# Editing a minibinder against a cyanobacterial nucleotidyl transferase domain protein

The target is a polymerase nucleotidyl transferase domain-containing protein from Cyanobacteriota. Its binding site combines a cluster of aspartates with a patch of hydrophobic and aromatic side chains.

Target sequence: MGTPQPEALRREPPAKTLGAGLEAPEIAAALARLRLDPDVQEIRLFGSRARGEARPGSDLDLLLILKGSLTPERERQLRARTRALLLPLLPVDLDLLISDAATTSHWAGSRWHVLGHIHREGVRLDGA

Starting binder, a 63-residue helical miniprotein: QEIFDEEDLRILRMARKIMKEYGYDDEEALRAFRRMSEVFTKRKIRRLLKSEKFRLYINFYLR

Computed backbone of the complex, before any changes:
Amino acid sequence: MGTPQPEALRREPPAKTLGAGLEAPEIAAALARLRLDPDVQEIRLFGSRARGEARPGSDLDLLLILKGSLTPERERQLRARTRALLLPLLPVDLDLLISDAATTSHWAGSRWHVLGHIHREGVRLDGA
Amino acid sequence: QEIFDEEDLRILRMARKIMKEYGYDDEEALRAFRRMSEVFTKRKIRRLLKSEKFRLYINFYLR
Repeated sequence: MGTPQPEALRREPPAKTLGAGLEAPEIAAALARLRLDPDVQEIRLFGSRARGEARPGSDLDLLLILKGSLTPERERQLRARTRALLLPLLPVDLDLLISDAATTSHWAGSRWHVLGHIHREGVRLDGA
Repeated sequence: QEIFDEEDLRILRMARKIMKEYGYDDEEALRAFRRMSEVFTKRKIRRLLKSEKFRLYINFYLR
């Protein structure tokens, strides 16, 4: 009989990934719901929380990568519903960047663009 | 036409000064400030302007 894969099956909740001050399970649940949004390809944490250097008051720095092409209307709509979901739960400021996969890939190697910086230091939430 | 309060004007002057050192003109600084104001508080913008990584964010908000 095969050995179970406890860590894959048990999946650690993402709340601990965010660091000090953001350990409430409602925050992790909101991020999990956001990850399932039909327009969202990926969520990356960046900044001090991604580096493991956060204080309880540190900002929450997130990059959302859209499926398909970013347009001003899609950006406004995703920003609005992301803020509606997260801001009531967050005791810190939200730094929310929204991009699409093509733009993110284009800048991934750049030392002179924030998307390149996030490529190096960012942490993909929910293991995707 | 937007109406800027005194705090907005102080932040915009700071943005113009810093961005001029990076080769951006006053119109580019105003555009970046407007874009950042759509998504950040004034306090966050002030912190961004002092960040060593601000130059990286400029390109995101100008484009």

Nothing here has been assayed; all structures and effects on binding are computed predictions.

## 1. Lys44Asn/Leu56Met

Binder Lys44 forms salt bridges with target Asp59 and Asp95, while binder Leu56 nestles among target Trp112, His113, Val114 and His117. Would this mutant bind less well than the starting design?

Yes, far less well, by prediction. No reliable pose emerges, so lost charge pairing and disturbed packing are only possible explanations.

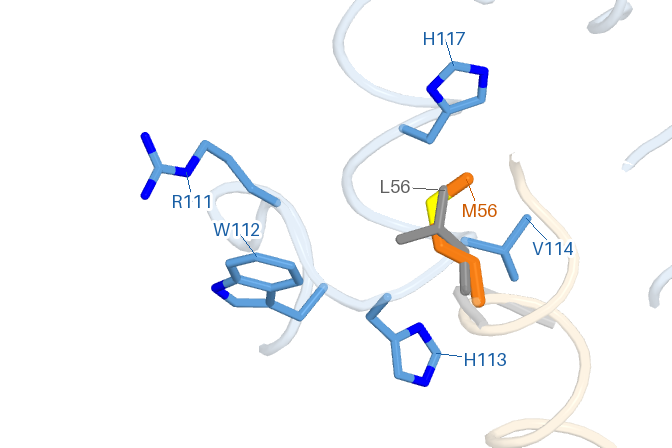
Leu56Met, overlaid on the earlier pose, near target Trp112, His113, Val114 and His117, with the old side chain gray, the new orange and target residues blue. Only one of the repeated predictions is pictured each time, with dashes for its possible hydrogen bonds; the description keeps to bonds found in a majority of the models.

## 2. Lys53Leu/Asn59Pro

In the binder's fourth helix, Lys53 hydrogen-bonds to target His117 near the similarly charged target Arg51, and Asn59 hydrogen-bonds to target Trp112's backbone. Do these edits improve complementarity?

Yes, predicted binding improves, and both carry forward. Leu53 rests against target His117, Pro59 meets target His113, and binder Arg63 gains a salt bridge with target Glu75. Reduced repulsion and added packing may outweigh the lost hydrogen bonds.

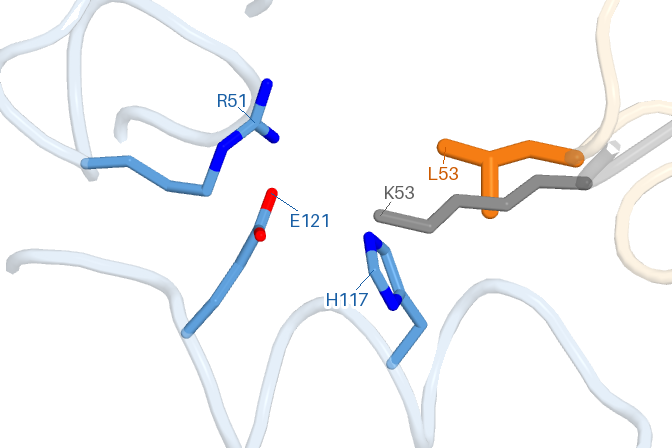
Lys53Leu beside target Arg51, His117 and Glu121.

## 3. Arg55Pro/Phe60His

On the same helix, Arg55 lies against target Trp112, and Phe60 contacts target Leu97, His113, Val114 and Leu115. Does this mutant bind better or worse than the best design so far?

Worse, the model predicts. Pro55 only grazes the tryptophan, and His60 retains just target Val114. A smaller, more polar ring probably suits this greasy patch poorly, though proline could contribute.

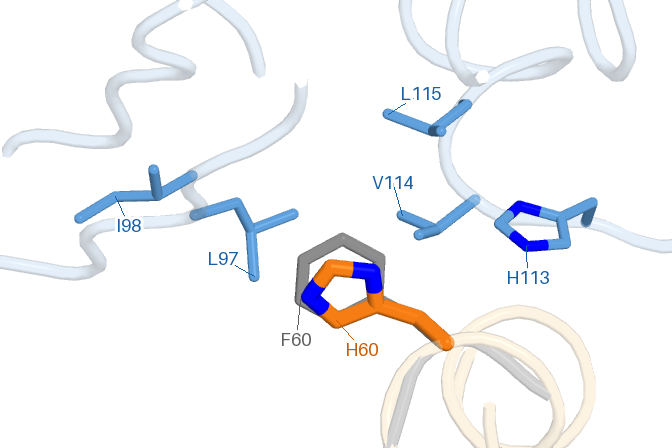
Phe60His with target Leu97, His113, Val114 and Leu115.

## 4. Arg35Tyr/Tyr61Arg

Arg35, in the binder's second helix, pairs with target Glu75; Tyr61, in its fourth, brushes target Leu97. Would replacing both weaken binding?

Yes, the computed loss is large. The mutant has no dependable pose, so contacts cannot distinguish the cost of removing one arginine from that of adding another.

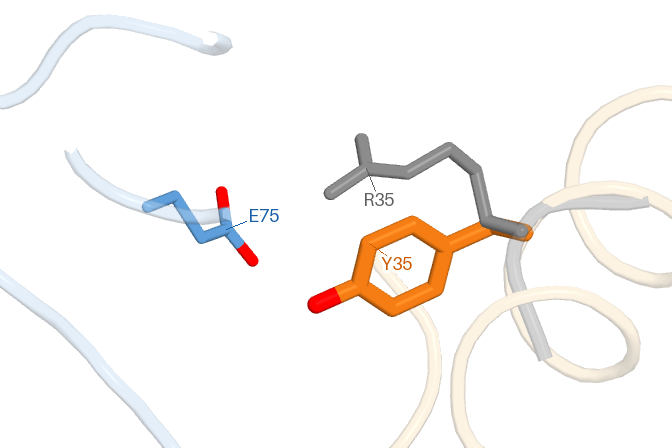
Arg35Tyr, overlaid on the earlier pose, near target Glu75.

## 5. Phe40Leu/Leu53Phe

Phe40, in a binder loop, leans on target Asp95, and binder Leu53 on target His117. Does swapping these side chains improve the fit?

Yes, modelled binding improves, making this the best design so far. Leu40 has no lasting target contact, while Phe53 keeps the histidine. Binder Lys44 trades contacts with target Asp59 and Asp95 for a hydrogen bond to target Leu94's backbone. Removing a nonpolar ring from beside a carboxylate may help, but neither edit is isolated.

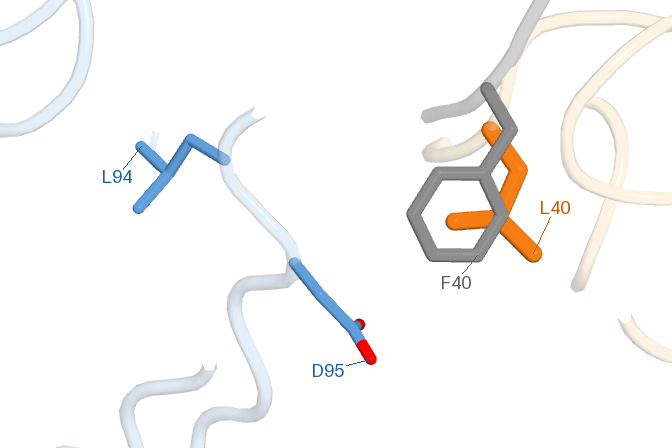
Phe40Leu beside target Leu94 and Asp95.

## 6. Phe53Leu/Tyr61Arg

Binder Phe53 sits against target His117, and binder Tyr61 skims target Leu97. Do these edits leave the binder holding the target better or worse?

Far worse, by prediction. Leu53 keeps the histidine, and Arg61 scarcely reaches target Asp95 and Leu97. Binder Lys44 exchanges its hydrogen bond for salt bridges with target Asp59 and Asp61, and binder Pro59 leaves target His113. Tyr61Arg has now accompanied two large losses, suggesting the tyrosine matters beyond its light contact.

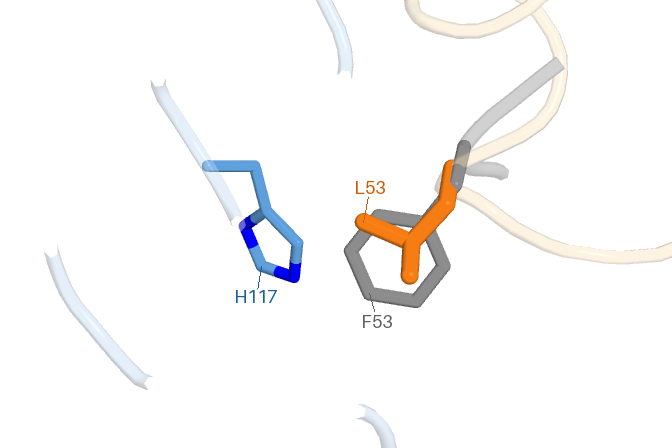
Phe53Leu beside target His117.

## 7. Leu40Lys/Phe53Leu

Binder Leu40 has no stable partner on the target, while binder Phe53 touches target His117. Would this mutant bind less well?

No, it is predicted to bind better, and it becomes the best design so far. Lys40 forms a salt bridge with target Asp95, and Leu53 retains the histidine. Only position 40 separates this design from mutant 2, so lysine outperforms phenylalanine there, probably through charge pairing.

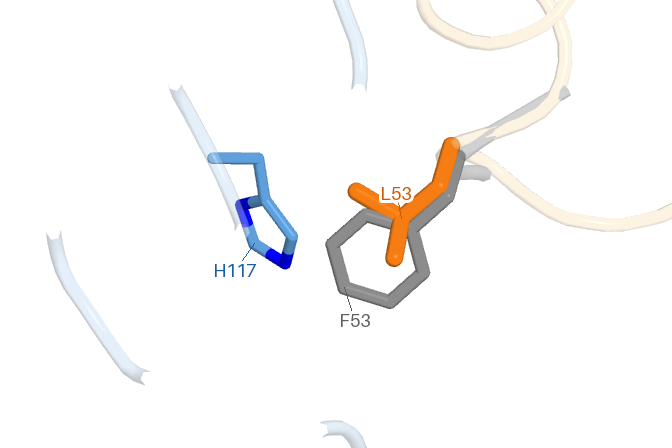
Phe53Leu next to target His117.

## 8. Val39Asp/Leu56Tyr

Val39, in the binder's second helix, contacts target Arg79. Binder Leu56 fills the patch around target Val114, and their backbones share a hydrogen bond. Do these edits improve complementarity?

No, predicted binding falls sharply, although Asp39 pairs with the arginine. Tyr56 keeps the backbone bond but stops packing against target Val114 and His117. The pose shifts, and binder Arg55 and Tyr57 lose contacts. Tyrosine's shape may fit this patch poorly.

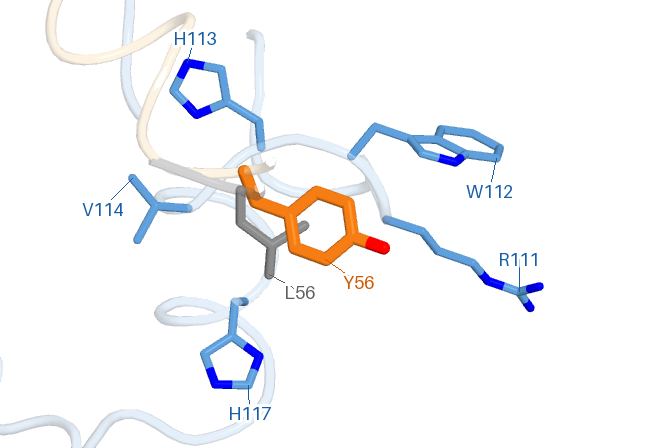
Leu56Tyr among target Trp112, His113, Val114 and His117.

## 9. Gln1Met/Arg47Lys

Binder Gln1 makes no persistent target contact; Arg47, in the binder's third helix, pairs with target Asp59. Is the mutant better or worse?

Neither: computed binding is about equal, and the edits are set aside. Met1 remains unengaged, and Lys47 preserves the salt bridge, suggesting either positive side chain serves.

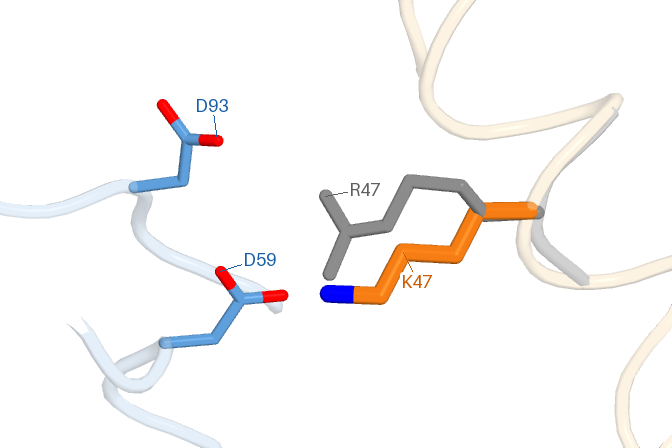
Arg47Lys near target Asp59 and Asp93.

## 10. Arg47Lys/Ile58Leu

Binder Arg47 pairs with target Asp59, while Ile58, in the binder's fourth helix, has no regular target contact. Would these conservative edits weaken binding?

Yes, the model expects weaker binding. Lys47 keeps the bridge and Leu58 finds no partner, but binder Arg55 loses target Trp112. Since Arg47Lys appears tolerated in mutant 9, Leu58 may be changing how the helix sits.

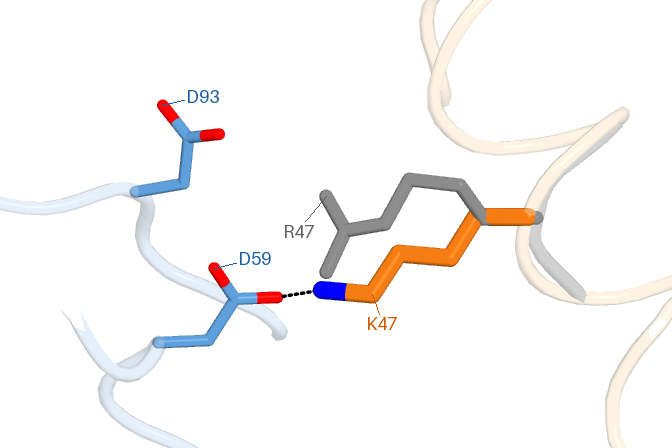
Arg47Lys with target Asp59 and Asp93.

## 11. Leu9Arg/Arg47Lys

Leu9, in the binder's first helix, lacks a steady target partner; binder Arg47 has target Asp59. Does this pair improve the interface?

No, predicted binding is essentially unchanged, and neither edit is kept. Arg9 stays unengaged and Lys47 holds the bridge. Binder Lys44 gains a salt bridge with target Asp93, without evident benefit.

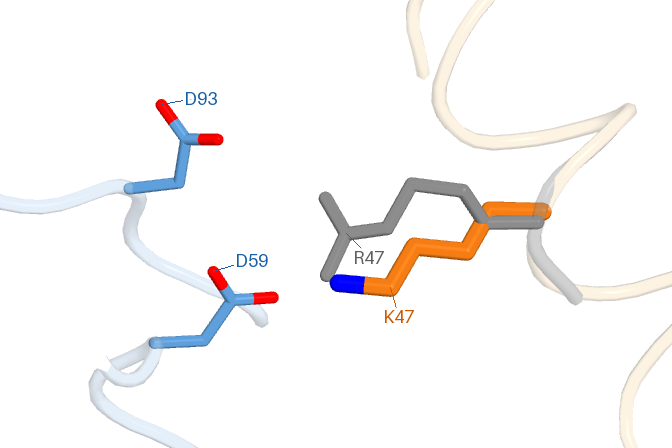
Arg47Lys beside target Asp59 and Asp93.

## 12. Arg47Lys/Arg55Pro

These binder arginines contact target Asp59 and Trp112, respectively. With both replaced, does the mutant hold the target more or less firmly than the best design so far?

Neither; predicted binding looks about equal, and the edits are dropped. Lys47 keeps its bridge, binder Lys44 pairs with target Asp93, and Pro55 only brushes the tryptophan. That tolerance points to Phe60His as the likelier problem in mutant 3.

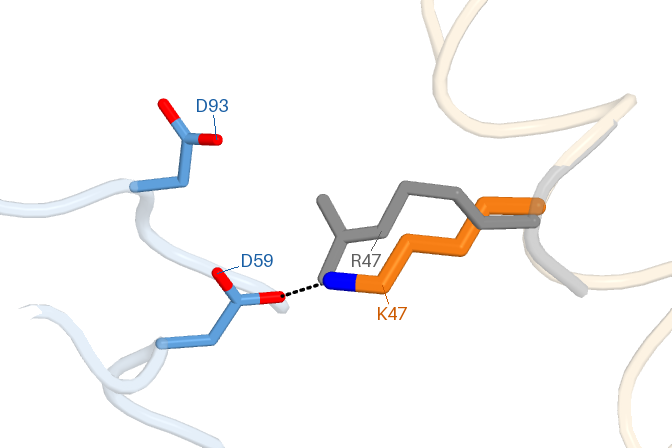
Arg47Lys alongside target Asp59 and Asp93.

## 13. Ile3Asn/Arg47Lys

Ile3, in the binder's opening loop, has no lasting target contact, while binder Arg47 bridges to target Asp59. Would this mutant bind less well?

No, about as well in the model, and it is not adopted. Lys47 maintains the bridge, and binder Lys44 again pairs with target Asp93. Asn3 stays out of the interface, which probably explains its lack of influence.

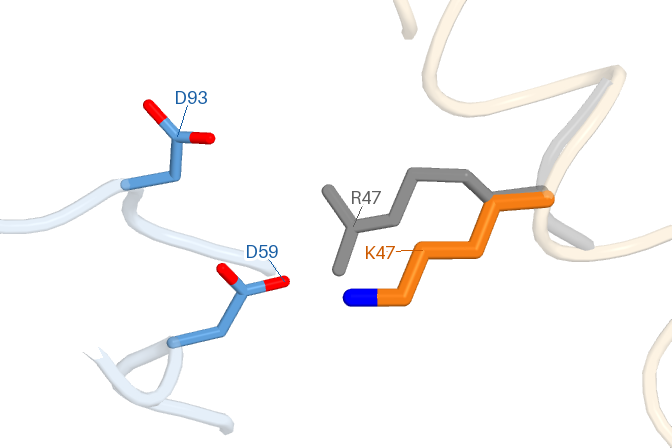
Arg47Lys shown with target Asp59 and Asp93.

## 14. Gln1Met/Arg63Asn

At the binder's two ends, Gln1 has no consistent target partner and Arg63 pairs with target Glu75. Do these edits improve complementarity?

No, computed binding stays about level, and neither carries forward. Neither new residue holds a target contact, so the terminal salt bridge seems dispensable, perhaps because chain ends are mobile and well solvated.

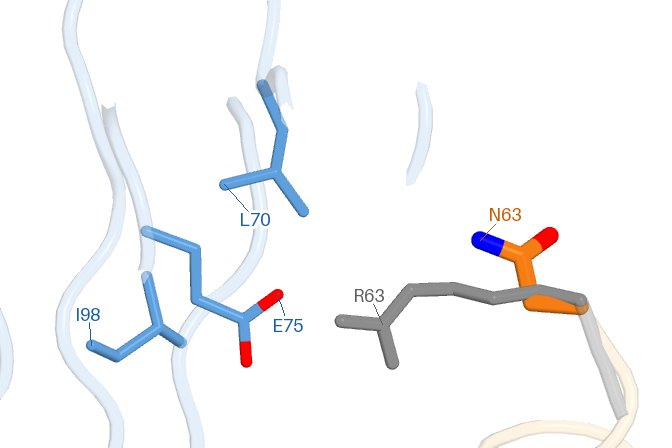
Arg63Asn near target Leu70, Glu75 and Ile98.

## 15. Lys40Tyr/Pro59Phe

Binder Lys40 pairs with target Asp95, and binder Pro59 touches target His113. With aromatic rings at both positions, does the mutant bind better or worse?

Much worse, the model predicts. Tyr40 hydrogen-bonds to the aspartate, as does binder Tyr57, and Phe59 contacts target Trp107 and His113. However, binder Leu56 loses its backbone bond to target Val114, and binder Phe60 loses target His113 and Leu115. The added bulk may unseat the fourth helix.

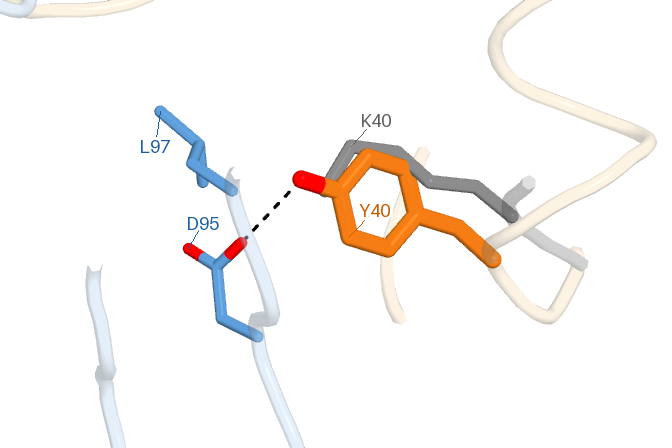
Lys40Tyr beside target Asp95 and Leu97.

## 16. Arg55Pro/Leu56Lys

Binder Arg55 and Leu56 share target Trp112, and the leucine also meets target His113, Val114 and His117. Would this mutant bind less well?

Yes, predicted binding drops steeply. Pro55 has no stable contact, and Lys56 keeps only the tryptophan and the backbone bond to target Val114. With Arg55Pro tolerated in mutant 12, the likely cause is a charged chain replacing leucine's compact, nonpolar branch.

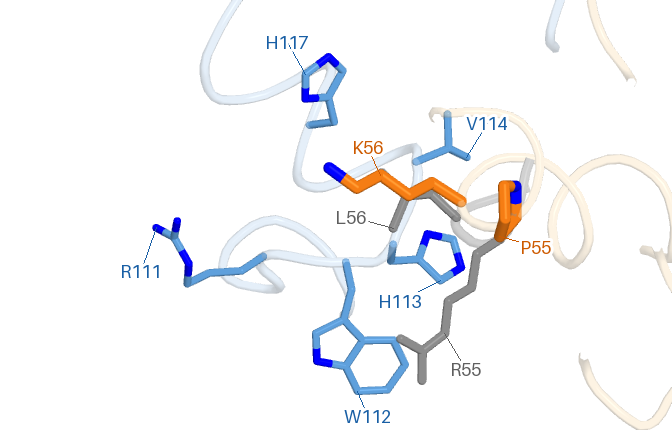
Arg55Pro/Leu56Lys among target Trp112, His113, Val114 and His117.

## What this target wants

The overall best is mutant 7, carrying Phe40Lys/Lys53Leu/Asn59Pro. It has a confidently modelled interface and is predicted to bind far better than the start.

Final sequence: QEIFDEEDLRILRMARKIMKEYGYDDEEALRAFRRMSEVKTKRKIRRLLKSELFRLYIPFYLR

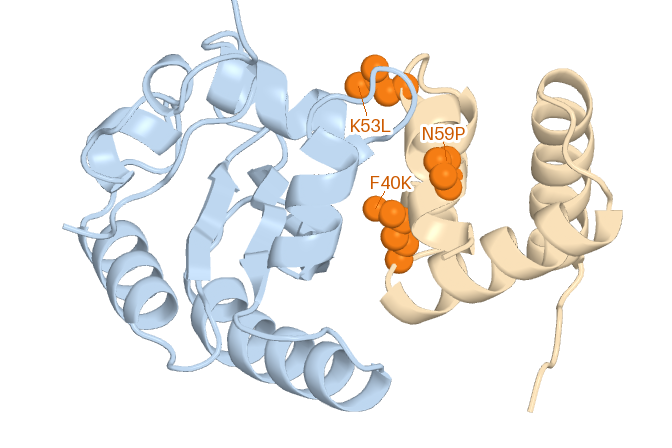
The final complex, with the target pale blue, the binder pale orange and side chains that differ from the start as orange spheres.

The predictions favor a nonpolar face on the binder's fourth helix. Leu56 and Phe60 form its centre, supported by Leu53, Tyr57 and Pro59, together covering target Leu97, Trp112 to Leu115, and His117.

They also favor positive side chains along the acidic cluster: binder Lys40 at target Asp95, binder Arg43 and Lys44 around target Asp93, and arginine or lysine at binder position 47 for target Asp59.

Although paired edits blur individual blame, the predictions argue against replacing binder Leu56, placing histidine at 60 or arginine at 61, or adding aromatic rings at both 40 and 59. Even Ile58Leu warrants caution. An extra salt bridge is not expected to make up for disturbed hydrophobic packing.